The target is an odorant-binding protein from Galerucini, possibly a single domain of it, and the starting design is a 112-residue nanobody. All structures and outcomes here are computed predictions, not measurements.

Target: MNKSIIFAVLCIGVASCYLPESEYGIKLQKLAKESHDECIEQTGTTQAAIERVKQGKFDDDIKIKEYNNCLWIFSKVLNENFELNSEILKEILPEKIKDVQLKALMDCQEEIKGTAGADQSLVNKTYSLSECVCNKNPKTWIFF

Starting design: EVQLVESGGGLVQAGGSLRLSCVASGIDLSRLVMAWYRQPPGNERDWVATINPLRTKYADSVKGRFTVSRDNAKNTLYLQMNSLEPEDTATYYCWDFLYDIWGQGTLVTVSS

The predicted pose of the binder on its target:
């Protein structure tokens, strides 16, 4: 029995599966590479920590939280005031997941705004946002 | 359609200054990562500077003399070039990372 076939079947419909990089499209692949390299340099997080978030495991670790925040700010999808720029998302996301991801982001942003503490940092808000989006659409979860 | 148009090149004496402009049209996303490159006569295109959302980066040969900035309201990238040397003579290009497009270039000639 081929272990690769079993793994692929088990990932289908499992909450911790994510969008493979081969399905990002050219623009998102470029953004992912550039922001990954820059945000590693800025925060010093590890590839192991990044892999855990890709798997839907959101550790309470300051370096990976800062890395996640760095990705949001670098992409300009989110500004320093926790405001979404959906036009950037529409430009970089592959067509097949665009509407689903935009809806998830808008819903999660509203949820975070409604439940965030008065002094909750942007770093914590963006980490909660990423976790919310991951949980709503695990098969199309994007982290790099 | 996305376009980049450079301007501000010309003839300048060594030790002088020039400011190049690169006007982007057709998309705001061109401002995510942009760069300046230059092509000296008879040579390959060399990286000069990059601006991304977090910082600016410079080639060692221009560090301290050149400054990249942008004006998002005007959708314009700038290259301020000070203390120019004859070795800075080149056609200067701006480049948009996301669309992988180049402008037409602007010639800078630094005379001794």
């Amino acid at each position: 029995m081929n272990k690769s076939i079993i793994f692929a079947v088990l990932c289908i419909g499992v909450a911790s599966c994510y969008l493979p990089e081969s399905e990002y499209g050219i623009k998102l692949q470029k953004l992912a590479k550039e922001s990954h390299d820059e945000c590693i340099e800025q925060t010093g997080t590890t590839q192991a920590a990044i892999e855990r978030v890709k798997q839907g495991k959101f550790d309470d670790d300051i370096k990976i939280k800062e890395y996640n925040n760095c990705l949001w700010i670098f992409s300009k999808v989110l500004n320093e005031n926790f405001e979404l720029n959906s036009e950037i998302l529409k430009e970089i996301l592959p067509e097949k997941i665009k509407d689903v991801q935009l809806k998830a982001l808008m819903d999660c942003q509203e949820e975070i705004k409604g439940t965030a503490g008065a002094d909750q940092s942007l770093v914590n808000k963006t980490y909660s946002l990423s976790e919310c989006v991951c949980n709503k659409n695990p098969k199309t979860w994007i982290f790099f | 359609e996305v376009q980049l148009v450079e301007s501000g090149g010309g003839l300048v004496q060594a030790g002088g200054s020039l400011r190049l402009s690169c006007v982007a049209s057709g998309i705001d996303l061109s401002r995510l990562v942009m760069a300046w490159y230059r092509q000296p006569p008879g040579n390959e295109r060399d990286w000069v500077a990059t601006i991304n959302p977090l910082r600016t980066k410079y080639a060692d040969s221009v560090k301290g003399r050149f400054t990249v900035s942008r004006d998002n309201a005007k959708n314009t990238l700038y290259l301020q070039m000070n203390s120019l040397e004859p070795e800075d003579t080149a056609t200067y290009y701006c480049w948009d990372f996301l669309y992988d497009i180049w402008g037409q270039g602007t010639l800078v000639t630094v005379s001794s």

Numbering runs sequentially along each chain, not by an antibody scheme.

The nanobody sits on a mostly helical surface. In CDR2, Asn52, Pro53 and Leu54 gather around target Phe74, while Arg55 and Lys57 form salt bridges with target glutamates. In CDR1, Leu29 rests on target Ile88, Leu32 on target Lys76, and Val33 on target Glu34 and Phe74. In CDR3, Phe97, Leu98 and Tyr99 reach target Lys30, Lys27 and Glu91, respectively.

## Trial 1

Leu54 to Phe with Arg55 to Lys likely makes a much looser binder than the starting design. Leu54 normally lies against target Phe74, and Arg55 pairs with target Glu38 and Glu41. The variant has no reliable placement, and the two changes cannot be judged separately.

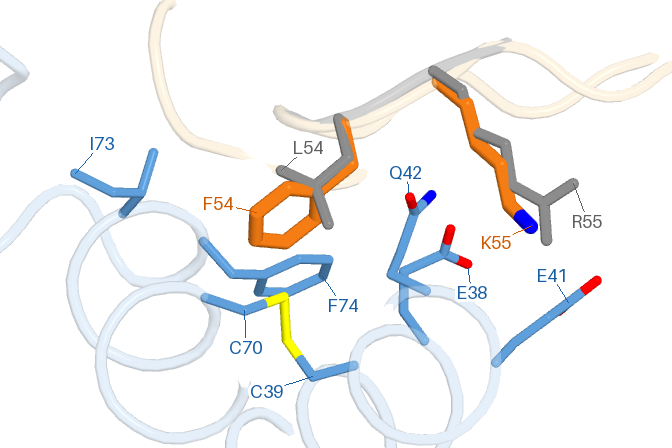
Leu54 to Phe and Arg55 to Lys, overlaid on the earlier pose near target Glu38, Glu41 and Phe74, with old side chains gray, new ones orange and target residues blue. Each close-up shows one of several predicted models, with close polar atoms joined by dashes; a bond that most other predictions lack is treated as absent in the text.

## Trial 2

Arg55 to Met is predicted to make binding much weaker. Methionine is long but uncharged, so it cannot replace the salt bridges to target Glu38 and Glu41. That may be why no dependable pose emerges.

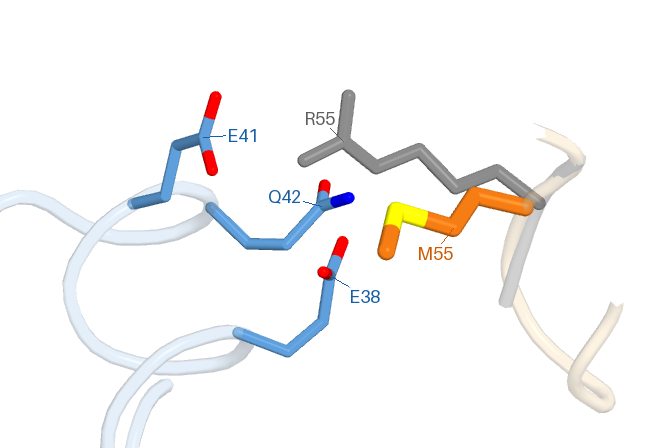
Arg55 to Met, overlaid on the earlier pose beside target Glu38, Glu41 and Gln42.

## Trial 3

One would expect the Arg55 to Tyr variant to bind far more weakly than the starting design. Its position on the target is uncertain. Tyrosine can donate a hydrogen bond, but that seems a poor substitute for a positive charge beside the target's glutamates.

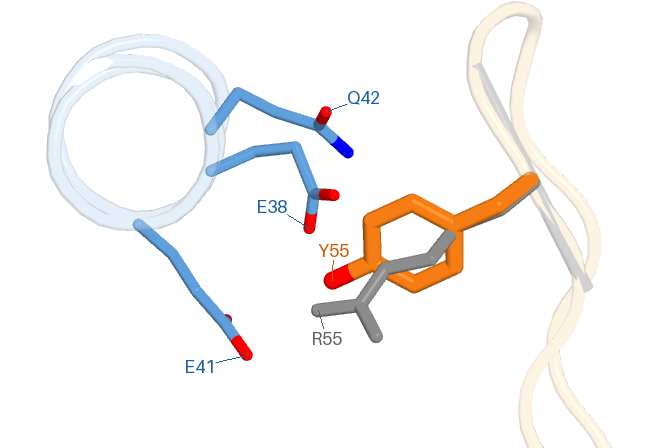
Arg55 to Tyr, overlaid on the earlier pose beside target Glu38, Glu41 and Gln42.

## Trial 4

Asn52 to Thr with Phe97 to Tyr: probably a much worse binder. Asn52 ordinarily touches target Phe74, while Phe97 lies along target Lys30 and Glu34, with a backbone hydrogen bond to that lysine. The variant finds no settled pose, and either change could be responsible.

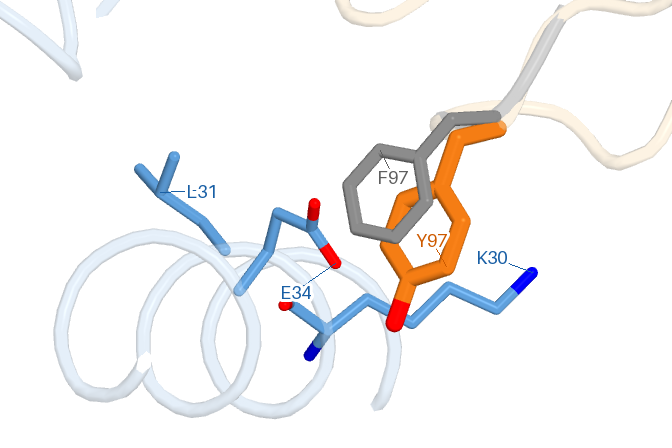
Phe97 to Tyr, overlaid on the earlier pose near target Lys30, Leu31 and Glu34.

## Trial 5

With Leu29 to Tyr and Tyr99 to Glu, the predicted interaction benefits. Glu99 trades a hydrogen bond to target Glu91 for a salt bridge with target Lys27, although it sits near the like charge of Glu91. Tyr29 only grazes target Ile88, where leucine was packed.

Binder Leu98 shifts from target Lys27 to Lys30 and Leu31, and binder Leu32 gains target Ser75. The salt bridge is a plausible source of the gain, but neither change is tested alone. Both enter the working design.

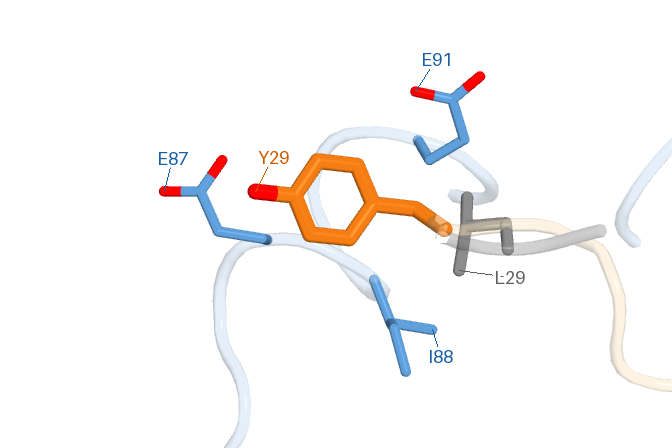
Leu29 to Tyr near target Glu87, Ile88 and Glu91.

## Trial 6

Arg55 to Lys likely gives a looser binder than the working design. Lysine keeps the salt bridges to target Glu38 and Glu41 but no longer packs against Glu38. Elsewhere, binder Leu98 loses target Lys30 and Leu31, and binder Asp28 approaches the like-charged target Glu87. Charge alone seems insufficient, and arginine's flat guanidinium group may fit better. Arg55 stays.

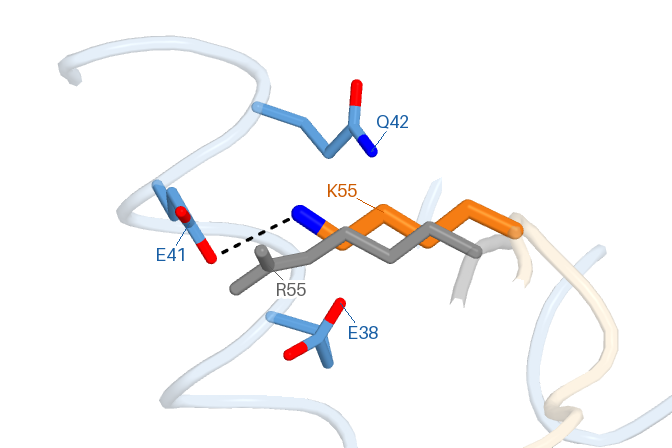
Arg55 to Lys beside target Glu38, Glu41 and Gln42.

## Trial 7

Asp28 to Asn makes predicted binding about the same. Neither side chain holds a lasting contact with the target, so this CDR1 charge appears to matter little. Asp28 stays.

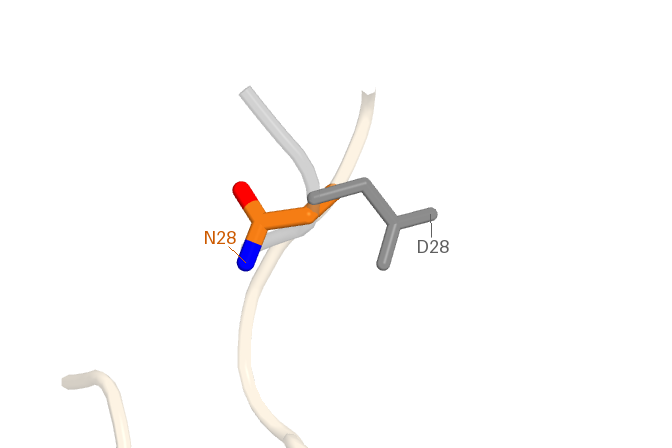
Asp28 to Asn, with no target residue close enough to draw.

## Trial 8

One would expect the Pro53 to Ile variant to bind much more weakly than the working design. Proline nestles against target Phe74 and Lys76, whereas the variant cannot be placed with confidence. Isoleucine is also hydrophobic, but lacks the backbone-restraining ring that may shape CDR2.

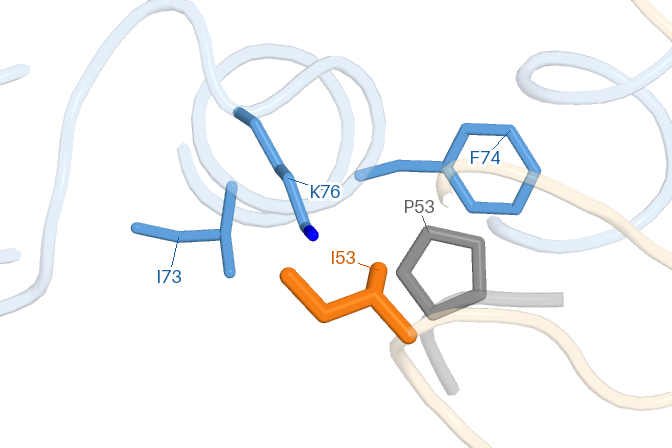
Pro53 to Ile near target Ile73, Phe74 and Lys76.

## Trial 9

Pro53 to Phe: probably a far poorer binder. No credible pose replaces proline's fit against target Phe74 and Lys76. Like isoleucine, phenylalanine is bulkier and frees the backbone, so either crowding or a change in loop shape could be the cause.

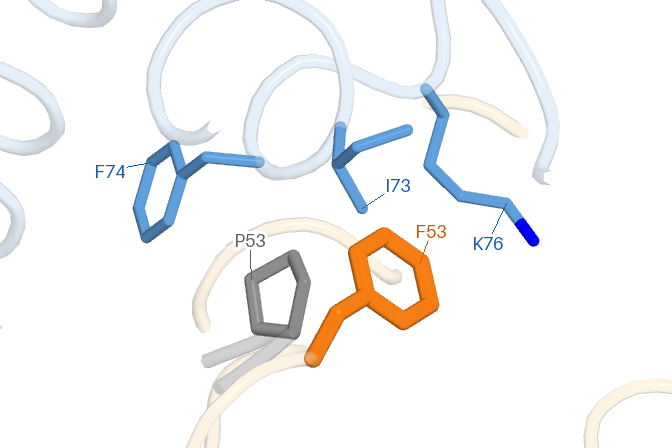
Pro53 to Phe near target Ile73, Phe74 and Lys76.

## Trial 10

With Asn52 to Asp and Lys57 to Ala, the modelled interaction suffers badly. In the working design, Asn52 touches target Phe74 and hydrogen-bonds to target Glu38, while Lys57 forms salt bridges with target Glu34 and Glu38. Together the changes add a negative charge and remove a positive one beside an acidic patch, which may explain the unresolved pose.

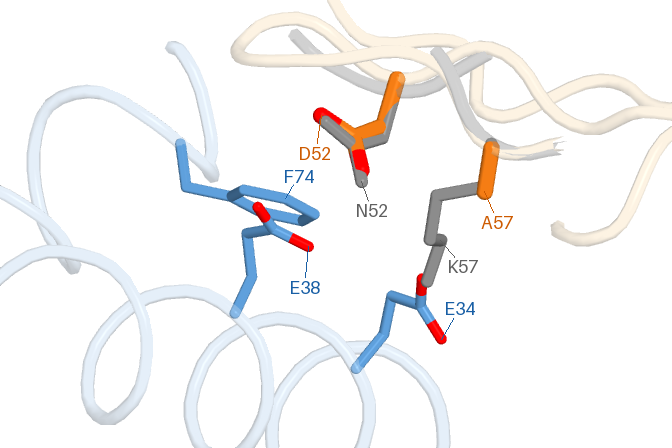
Asn52 to Asp and Lys57 to Ala, overlaid on the earlier pose near target Glu34, Glu38 and Phe74.

## Trial 11

Leu32 to Phe with Arg55 to Ser likely makes the binder far looser than the working design. Leu32 normally rests on target Ser75 and Lys76, but the variant has no trustworthy pose. Losing the Arg55 salt bridges could be enough, as trials 2 and 3 suggest, so the effect of Phe32 is unknown.

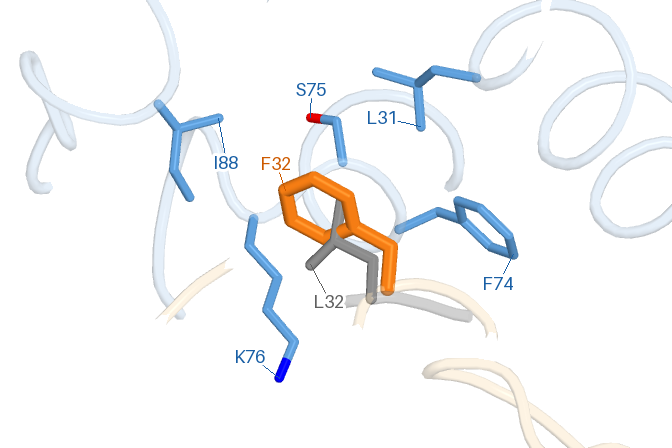
Leu32 to Phe near target Leu31, Phe74, Ser75, Lys76 and Ile88.

## Trial 12

Phe97 to Ser leaves computed binding essentially unchanged. Serine gives up packing against target Lys30, keeps the backbone hydrogen bond to it, and adds a hydrogen bond to target Glu34. That glutamate gains contact with binder Val33 but loses its salt bridge to binder Lys57, while binder Glu99 moves away from target Glu91. These shifts may roughly cancel, and Phe97 stays.

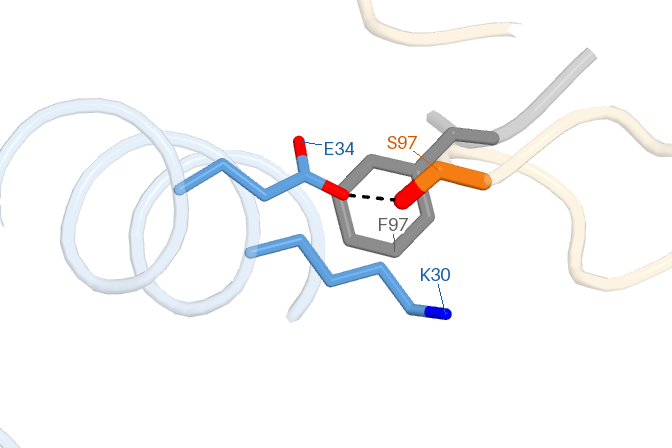
Phe97 to Ser beside target Lys30 and Glu34.

## Trial 13

One would expect the Phe97 to Leu variant to bind more tightly than the working design. Leucine retains the backbone hydrogen bond and packs against both target Lys30 and Glu34, where phenylalanine was reaching only Lys30. Binder Leu32 gains target Leu31, and binder Leu98 returns from target Lys30 and Leu31 to Lys27. A compact aliphatic side chain may suit the hydrocarbon stems of the charged residues here. Leu97 joins the working design.

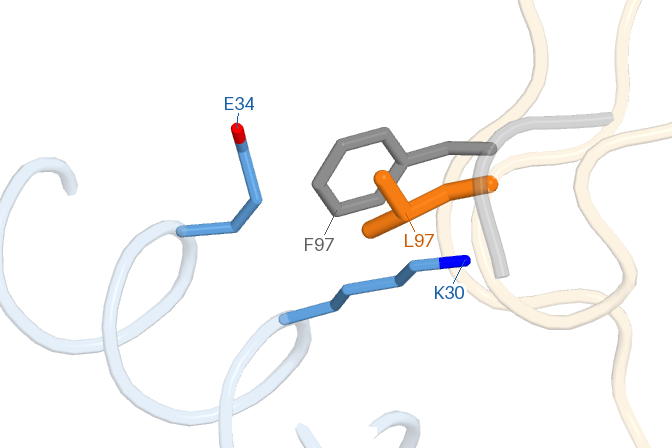
Phe97 to Leu beside target Lys30 and Glu34.

## Trial 14

Arg31 to Ser: probably a neutral change for binding. This CDR1 arginine has no persistent partner on the target, and serine merely brushes target Lys76, so little seems to be at stake. Arg31 stays.

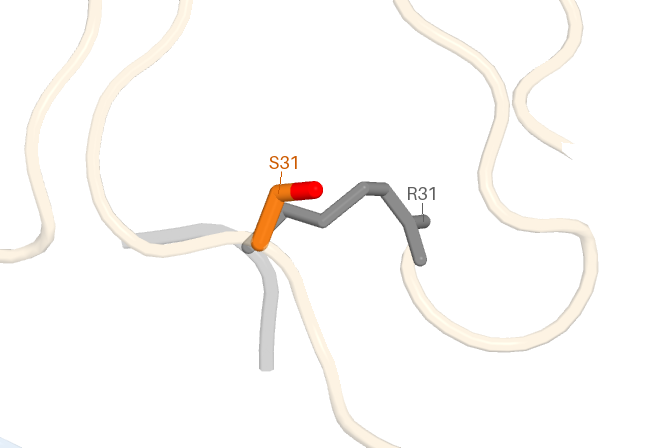
Arg31 to Ser, with no target residue near enough to draw.

## Trial 15

With Arg55 to Ser and Leu98 to Ala, the predicted interaction suffers severely, and no clear pose remains. Serine cannot form arginine's salt bridges, and alanine offers less surface than leucine to target Lys27. Every variant lacking a positive charge at binder position 55 fares this poorly, so little can be inferred about Ala98.

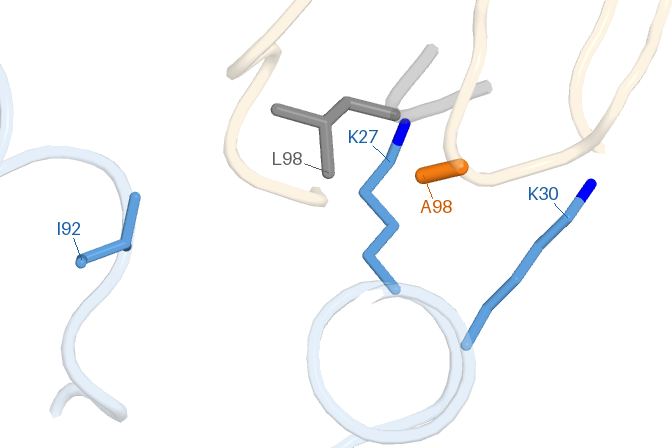
Leu98 to Ala near target Lys27, Lys30 and Ile92.

## Trial 16

Leu97 to Tyr likely makes a looser binder than the working design. Tyrosine keeps the backbone hydrogen bond to target Lys30 and the packing against Lys30 and Glu34, and binder Leu98 even regains target Lys30 and Leu31. The contacts do not explain the decline, though phenylalanine also trails leucine here. Leu97 stays.

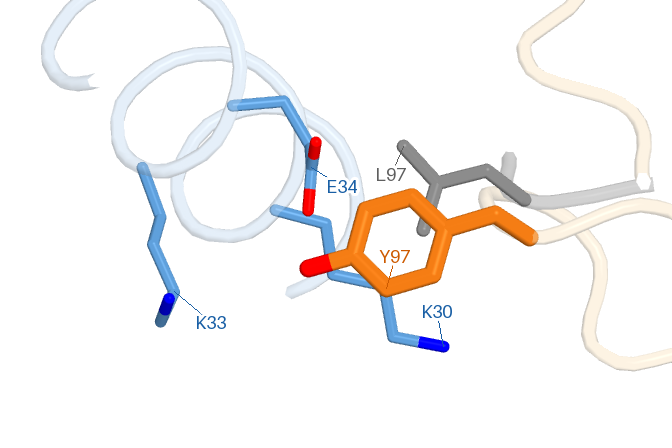
Leu97 to Tyr near target Lys30, Lys33 and Glu34.

## The final design

The best design comes from trial 13 and carries Leu29 to Tyr, Phe97 to Leu and Tyr99 to Glu. It is predicted to bind far better than the start, with moderate confidence in the modelled interface. Its Tyr29 now rests against target Glu91.

Final design: EVQLVESGGGLVQAGGSLRLSCVASGIDYSRLVMAWYRQPPGNERDWVATINPLRTKYADSVKGRFTVSRDNAKNTLYLQMNSLEPEDTATYYCWDLLEDIWGQGTLVTVSS

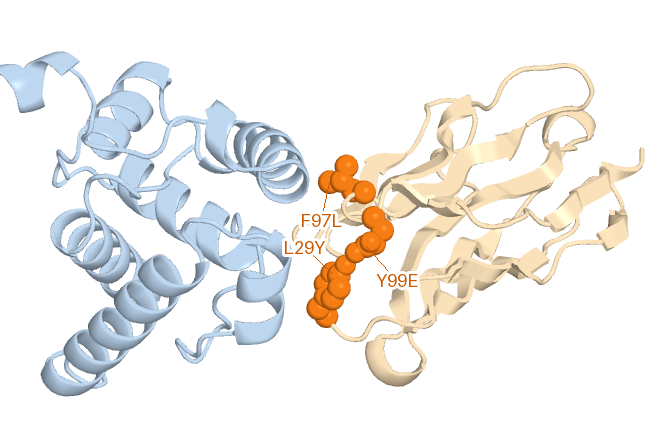
The final complex, with the target pale blue, the binder pale orange and the side chains that differ from the start as orange spheres.

## What this target wants

The predictions favor a positively charged CDR2 facing target Glu38 and Glu41. Binder position 55 does best with arginine, worse with lysine and far worse with the uncharged residues tried. Pro53 is preferred over larger hydrophobic residues beside target Phe74. Asn52, Leu54, Lys57, Leu32 and Leu98 all touch the target and are sensible to keep, though each is changed only in a pair.

In CDR3, the predictions favor leucine at position 97, against target Lys30 and Glu34, over an aromatic ring. They also favor Glu99, facing target Lys27, in combination with Tyr29. Binder positions 28 and 31 tolerate the changes tried. The main things to avoid are stripping positive charge from CDR2 and replacing its proline with a bulky side chain.